Mutating a minibinder against a TPRKB-like protein

The target is EKC/KEOPS complex subunit TPRKB-like isoform X1, from Malacalcyonacea.

Target sequence: MDVNHSLELYPDYSISVALFDSVSNKLQLKEMLIQGKLDAALVNATMVPDVFPVLLAANKAVHLSENGKTKTRSIYSELVFNLSPSNNISESLKTFGLNDKDACLLVVVINKVGESNKTSCIHSLVEGEKIPLERLSSLADEKRIKTVYKIPEIELTCGSLTDAVVLRMATKDAG

Starting binder sequence: MSEKQKKDKKELRKLYLEMLKAFSIYEKFLKKGNGKDGRKLAKLREEVRKAVPKYKRKWREIQKQ

In silico complex, binder last:
Amino acid sequence: MDVNHSLELYPDYSISVALFDSVSNKLQLKEMLIQGKLDAALVNATMVPDVFPVLLAANKAVHLSENGKTKTRSIYSELVFNLSPSNNISESLKTFGLNDKDACLLVVVINKVGESNKTSCIHSLVEGEKIPLERLSSLADEKRIKTVYKIPEIELTCGSLTDAVVLRMATKDAG
Amino acid sequence: MSEKQKKDKKELRKLYLEMLKAFSIYEKFLKKGNGKDGRKLAKLREEVRKAVPKYKRKWREIQKQ
């Protein structure tokens, strides 16, 4: 089931999150992103333990965009960057963005009240099978997630992987 | 919008703001380089550990309606 969620601090914005598998047109989608012709974030699904970190990354991207403080070219590249624990933009977009190896991806669309809803149009551009978001936990590369976010095993004895990820997203500017 | 939906939306926003506040307090403490006060660091991390699931549970509850 897709997520559709109105943002708490920016209620005029909503996000749509959908998971696709067996995507066959990743090159075309990548070219559209580079050309600025695709109004969506395309996220490496294997780096996402569930949808919750994406919700928080989107909230931050809208906040930064509304205040003219984005560090990247677009609100969507900002969303992908916000998932990363790193302040290196290129590494972050490579690690968390669309890549050549994985057949699955998350598609995140941000819609604003008073503008046409773009979600269906963008989803029609993806040549793949939309699958339930609940499949994220089985697609996630937990070993790589722990390595990239630098999550020690002892933290996972008393908390979830998702919560450890979110904490590192929320505090990356502290070092 | 029903009265239940209004109440749920208000509660969700409240929990979201509490979570952001917990993150902000923890991050500010980390920026001060104050690892010498381990008891306070652990206390602030515990506030984050409590706040995140509260928001997450309410959000998931609303998504299932």
């Amino acid at each position: 089931m897709d997520v559709n969620h109105s943002l708490e601090l920016y209620p005029d914005y909503s996000i749509s999150v959908a998971l696709f598998d067996s995507v066959s047109n990743k090159l075309q989608l990548k070219e559209m992103l580079i050309q600025g012709k695709l109004d969506a974030a395309l996220v490496n699904a294997t780096m996402v333990p569930d949808v919750f970190p994406v919700l928080l990354a989107a909230n931050k991207a809208v906040h930064l965009s509304e205040n003219g403080k984005t560090k990247t070219r677009s609100i969507y590249s900002e969303l992908v960057f916000n998932l990363s624990p790193s302040n290196n933009i290129s590494e972050s977009l490579k690690t968390f963005g669309l890549n050549d190896k994985d057949a699955c991806l998350l598609v995140v669309v941000i819609n604003k009240v008073g503008e046409s809803n773009k979600t269906s149009c963008i989803h029609s551009l993806v040549e793949g099978e939309k699958i339930p978001l609940e499949r994220l936990s089985s697609l996630a590369d937990e070993k790589r997630i722990k390595t990239v976010y630098k999550i020690p095993e002892i933290e996972l004895t008393c908390g979830s992987l998702t919560d450890a990820v979110v904490l590192r997203m929320a505090t990356k500017d502290a070092g | 919008m029903s009265e239940k939906q209004k109440k749920d939306k208000k509660e969700l926003r409240k929990l979201y703001l509490e979570m952001l506040k917990a993150f902000s307090i923890y991050e500010k403490f980390l920026k001060k380089g104050n690892g010498k006060d381990g008891r306070k660091l652990a206390k602030l991390r515990e506030e984050v550990r409590k706040a995140v699931p509260k928001y997450k549970r309410k959000w998931r509850e609303i998504q299932k309606q």

All structures and binding effects described here come from computation rather than measurement.

Problem: In the binder's first helix, R13 lies against target L9 and hydrogen-bonds to the backbone of target E8. In its second, R60 forms a salt bridge with target D50. Can R13Y with R60I be regarded as beneficial for engaging the target?

Solution: No, the pair is predicted to be strongly detrimental. No reliable pose emerges. Losing the arginines' polar contacts may be responsible, but neither mutation is tested alone.

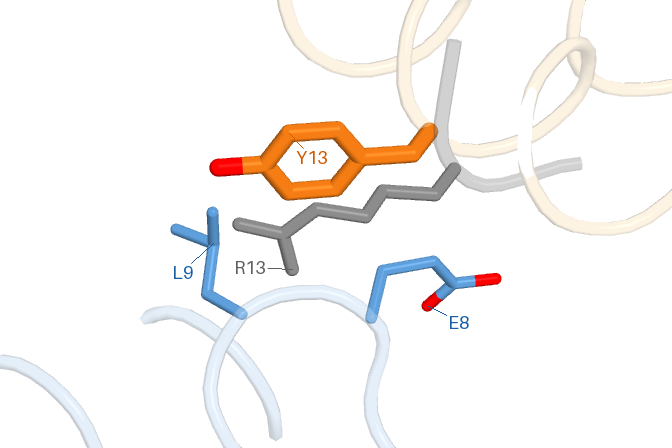
R13Y near target E8 and L9, with the old side chain gray, the new one orange and target residues blue. Here and below, any dashes link polar atoms that lie close in one sampled model; the text goes by what most predictions agree on, which may be fewer bonds.

Problem: Binder E27, in the first helix, touches target T171 near the similarly charged D173. Hypothetically, would E27K make binding worse or better?

Solution: Worse, by prediction. K27 keeps the T171 contact and gains a salt bridge to D173, while binder Y55 loses contact with target L55. The local contacts do not explain the decline.

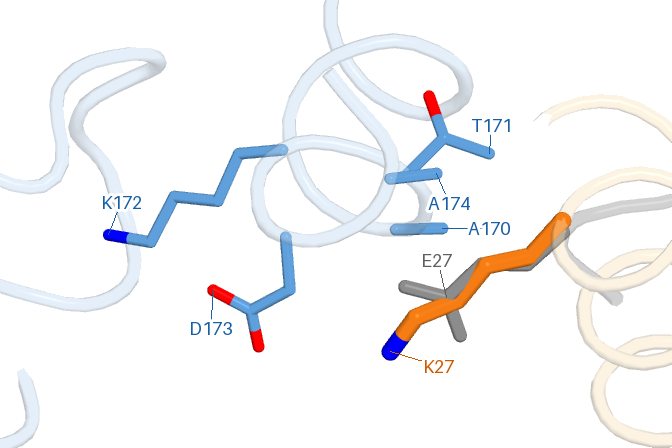
E27K beside target A170, T171, K172, D173 and A174.

Problem: Binder K31, late in the first helix, rests against target D173 and A174. Does the binder bind better with K31V?

Solution: No, predicted binding is far worse. The candidate cannot be placed with confidence. Valine may cost both helix stability and a favorable charge near the acidic D173.

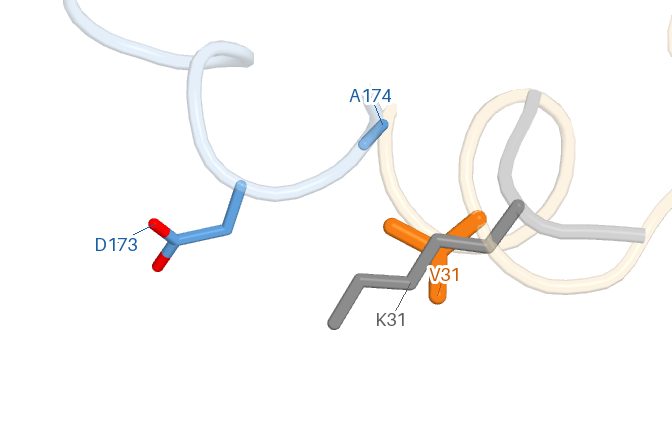
K31V overlaid on the parent's pose, near target D173 and A174.

Problem: Neighboring binder residue L30 contacts target T171 and A174. What is the call on L30Y: keep, cut, or indifferent?

Solution: Keep; modelled binding improves, and this candidate becomes the parent sequence. Y30 lies against target A174 and G175 and hydrogen-bonds to the A174 backbone. Binder Y26 shifts from target L167 to A174, while binder E27 and K31 lose some packing. The larger ring may cover the target's C-terminal end better.

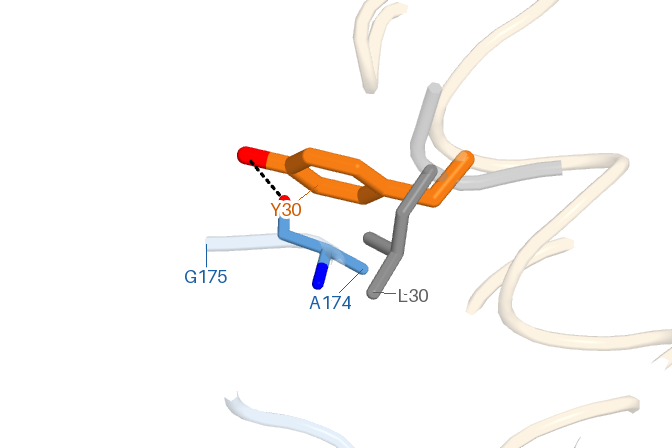
L30Y near target A174 and G175, with the old binder overlaid on the new pose.

Problem: Binder V52, in the second helix, now touches target V166. How does V52L alter the interaction?

Solution: The predicted interaction is greatly diminished. With no dependable pose, the cause is uncertain, but leucine may be too long for the space valine fills.

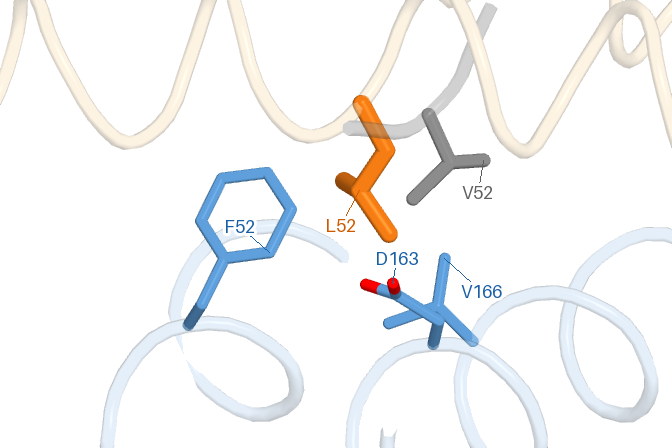
V52L among target F52, D163 and V166.

Problem: Binder L12, in the first helix, leans on target E8. Is this binder improved by L12Y?

Solution: It appears not; computed binding worsens sharply. No convincing complex forms in the model, perhaps because this edge of the interface cannot accommodate a bulky ring.

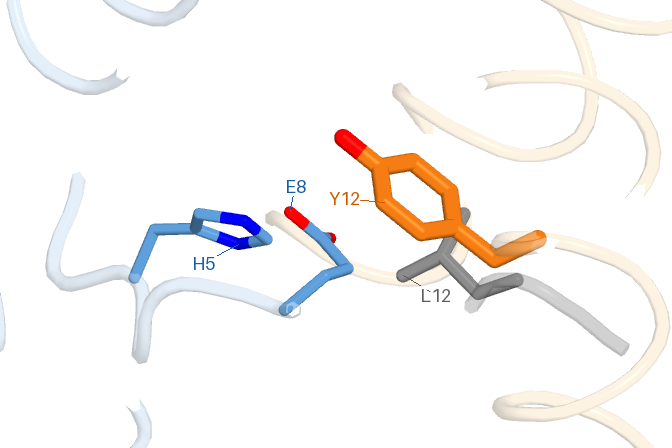
L12Y overlaid on the parent's pose, near target H5 and E8.

Problem: Along the binder's first helix, F23 touches target A170, while Y30 meets target A174 and G175. Can F23I with Y30F be regarded as beneficial?

Solution: Yes, the pair is predicted to be beneficial, and both enter the parent sequence. I23 still touches A170. F30 stays against A174 but loses the backbone hydrogen bond and the G175 contact, and binder W59 gains contact with target F52. A smaller residue at 23 may help the helices settle, though this candidate alone cannot separate the mutations.

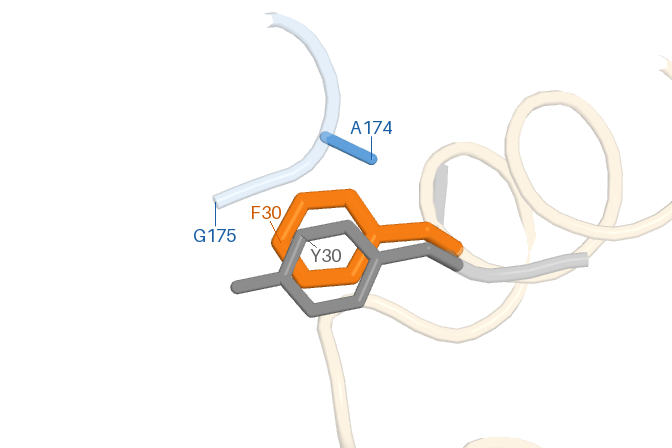
Y30F beside target A174 and G175.

Problem: Binder Q63, near the end of the second helix, only grazes target V3 and H5. Would Q63L make binding worse or better?

Solution: Neither, according to the prediction. L63 merely brushes V3, so it probably buries too little surface to matter. The parent sequence retains Q63.

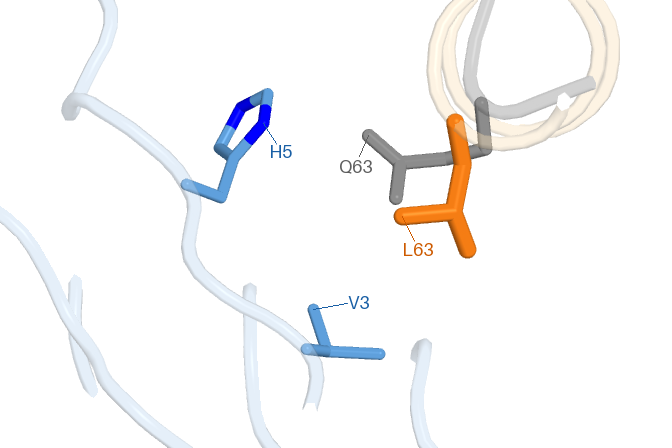
Q63L near target V3 and H5.

Problem: Binder F30 rests on target A174. Does the binder bind better with F30Y?

Solution: No, predicted binding is about the same, and F30 stays. The restored hydroxyl again hydrogen-bonds to the A174 backbone, so the ring seems to matter more than that bond. This also points to F23I as the main source of the earlier pair's gain.

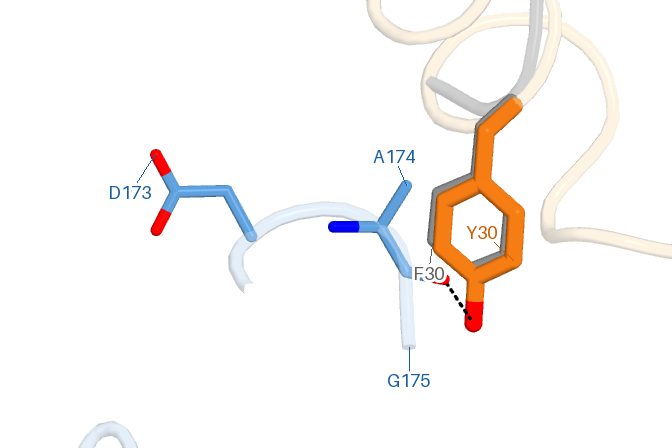
F30Y beside target D173, A174 and G175.

Problem: Binder K56, in the second helix, lies against target F52, hydrogen-bonds to S160 and forms a salt bridge with D163. Is K56V one to keep, cut, or treat with indifference?

Solution: Cut; modelled binding worsens greatly. V56 still touches F52 but loses both polar contacts. Binder V52 gains contact with D163, while binder Y16, M19 and Y55 lose contacts with target N59, L56 and L55, respectively. Lysine's reach and charge probably help anchor the interface.

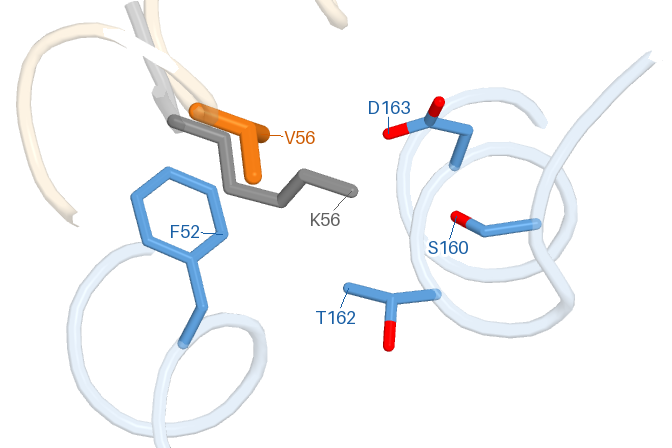
K56V among target F52, S160, T162 and D163.

Problem: Binder Y26, in the first helix, covers target T171 and A174. How does Y26R change the interaction?

Solution: The computed interaction is much diminished, and the binder's placement becomes uncertain. Flexible, charged arginine is probably a poor substitute for a flat ring over these small residues.

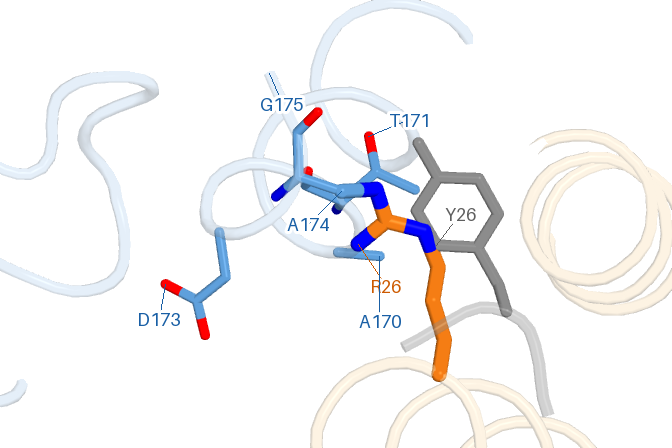
Y26R near target A170, T171, D173, A174 and G175.

Problem: In the binder's first helix, L17 touches target L9 and I23 touches target A170. Is the binder improved by L17W with I23F?

Solution: It appears not; predicted binding is far worse, with no trustworthy pose. Earlier designs accommodate F23, which makes crowding by tryptophan a plausible cause, but L17W is not tested alone.

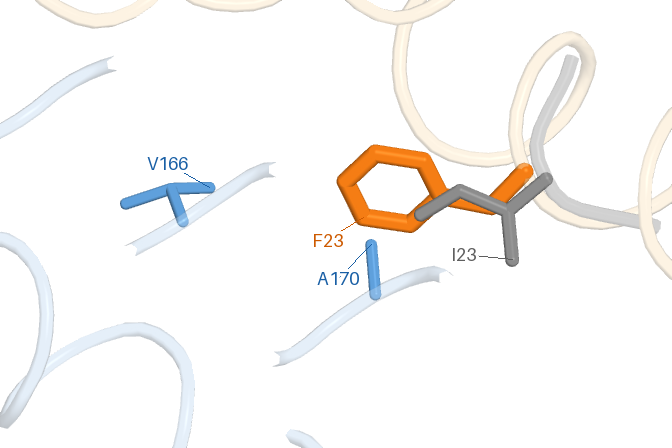
I23F beside target V166 and A170.

Problem: Binder W59, in the second helix, hydrogen-bonds to target H5 and nestles among H5, V51, F52 and L55. Can W59F be considered beneficial?

Solution: No, it is predicted to be detrimental. F59 still touches H5 and L55 but loses V51, F52 and the hydrogen bond. The site appears to suit tryptophan's broader ring and its NH donor.

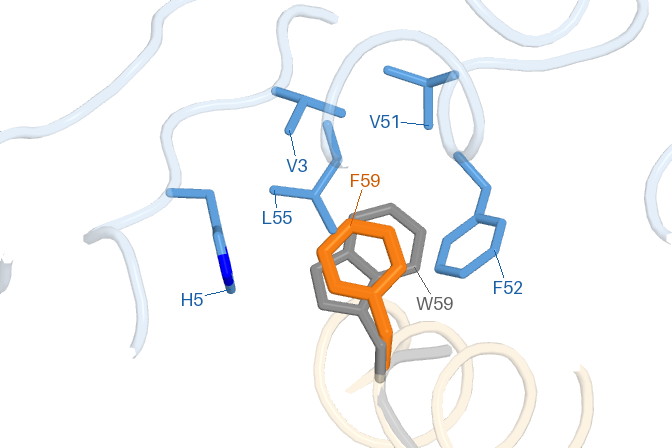
W59F among target V3, H5, V51, F52 and L55.

Problem: Binder L12 contacts target E8, and binder I23 contacts target A170. Hypothetically, would L12E with I23M make binding worse or better?

Solution: Neither; computed binding is about level, and the parent sequence stands. E12 still touches E8 despite their like charges, and M23 keeps A170. Binder F30 gains target D173, while binder Y55 loses target L55 and L56. Both positions may tolerate flexible side chains, although opposing effects could be cancelling.

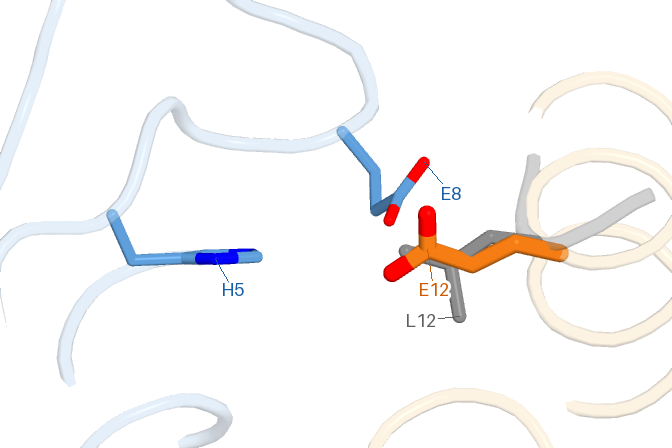
L12E near target H5 and E8.

Problem: Binder M19, in the first helix, touches target L56. Does the binder bind better with M19Y?

Solution: Yes, predicted binding is better, and Y19 joins the parent sequence. It keeps L56 and also reaches target V166 and A170. Binder R13, Y16 and V52 gain packing against target L9, L56 and D163, respectively, though Y16 loses its hydrogen bond to target N59. The ring likely helps by spanning nonpolar surfaces on two target helices.

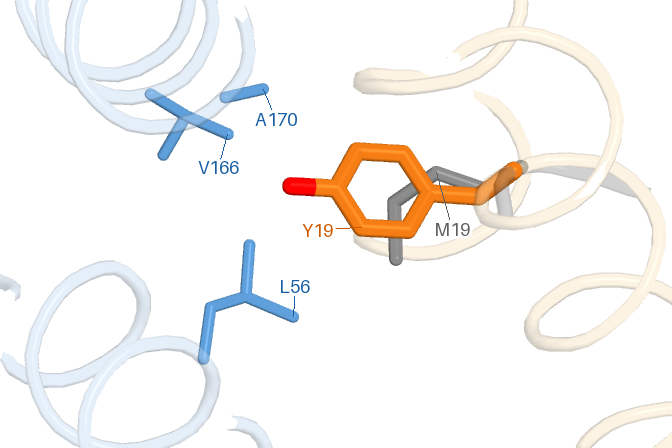
M19Y among target L56, V166 and A170.

Problem: Binder F30 lies on target A174, and binder R60 pairs with target D50. What is the call on F30Y with R60H: keep, cut, or indifferent?

Solution: Indifferent; modelled binding is essentially flat, and neither is carried forward. Y30 adds contact with target G175 and a hydrogen bond to the A174 backbone. H60 hydrogen-bonds to D50, which may compensate for the lost salt bridge.

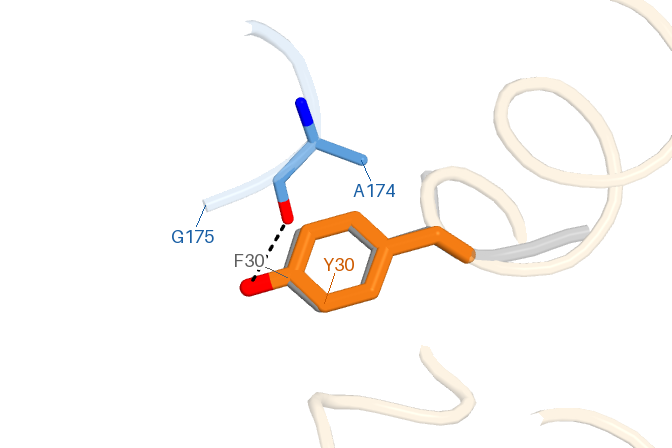
F30Y beside target A174 and G175.

Problem: Binder R45, in the second helix, rests on target L167 near the positively charged R168. How does R45M alter the interaction?

Solution: The predicted interaction is greatly diminished, and no reliable pose remains. Removing a repulsion would ordinarily help, so the contacts do not explain this result.

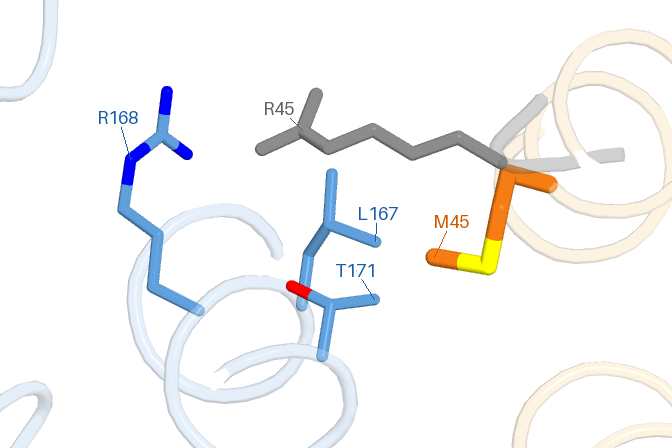
R45M overlaid on the parent's pose, near target L167, R168 and T171.

Problem: Binder I62, late in the second helix, makes no consistent target contact. Is this binder improved by I62V?

Solution: It appears not; predicted binding hardly changes, and I62 stays. V62 likewise has no stable partner, probably explaining the tolerance, although binder L12 loses contact with target E8.

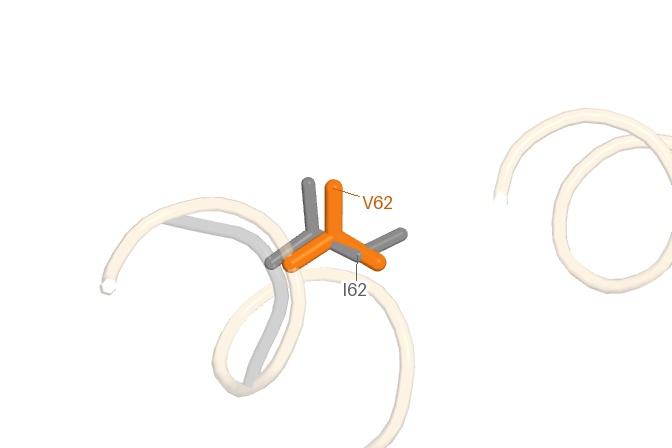
I62V, with no target residue close enough to be drawn.

Problem: Binder F30 touches target A174, while R39 in the binder's second helix has no lasting target contact. Can F30Y with R39K be regarded as beneficial?

Solution: No, the pair is predicted to be inconsequential and is not adopted. Y30 touches A174, here without a hydrogen bond, and K39 remains unengaged. Both conservative swaps probably preserve what matters.

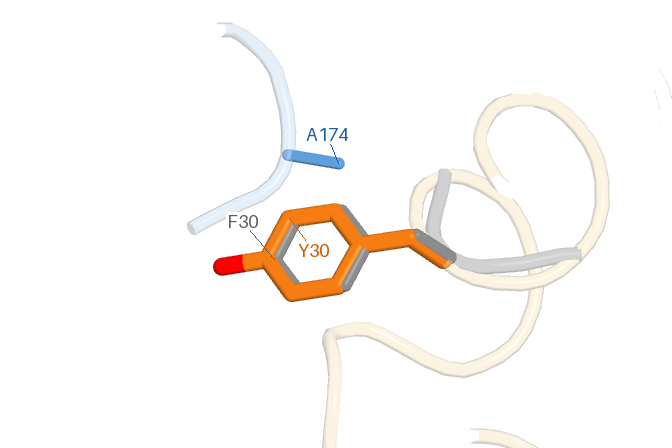
F30Y beside target A174.

The best design overall carries M19Y, F23I and L30F relative to the start, and is predicted to bind far better, with a confidently modelled interface.

Final binder sequence: MSEKQKKDKKELRKLYLEYLKAISIYEKFFKKGNGKDGRKLAKLREEVRKAVPKYKRKWREIQKQ

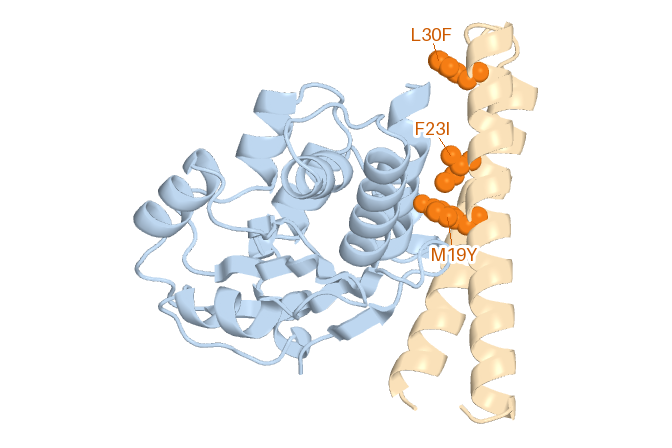
The final complex, with the target pale blue, the binder pale orange and side chains that differ from the start as orange spheres.

On the binder's first helix, the predictions favor tyrosine at 19 to span target L56, V166 and A170, and a moderately sized nonpolar residue such as isoleucine at 23. They also favor aromatic rings at 26 and 30 over target T171 and A174, with the hydroxyl at 30 optional.

On the second helix, they favor arginine at 45 against target L167, compact valine at 52, lysine at 56 for target S160 and D163, and tryptophan at 59 among target H5, V51, F52 and L55. Arginine or histidine at 60 can partner target D50. Binder Y16 and Y55 also sit in the interface, but no mutation tests them.

The predictions argue against tyrosine at binder position 12, leucine at 52, arginine at 26, lysine at 27, valine at 31 or 56, methionine at 45 and a smaller ring at 59. Retaining binder R13 and L17 looks prudent, though each is changed only in a pair. The mutations tried at peripheral positions 39, 62 and 63 offer no expected gain.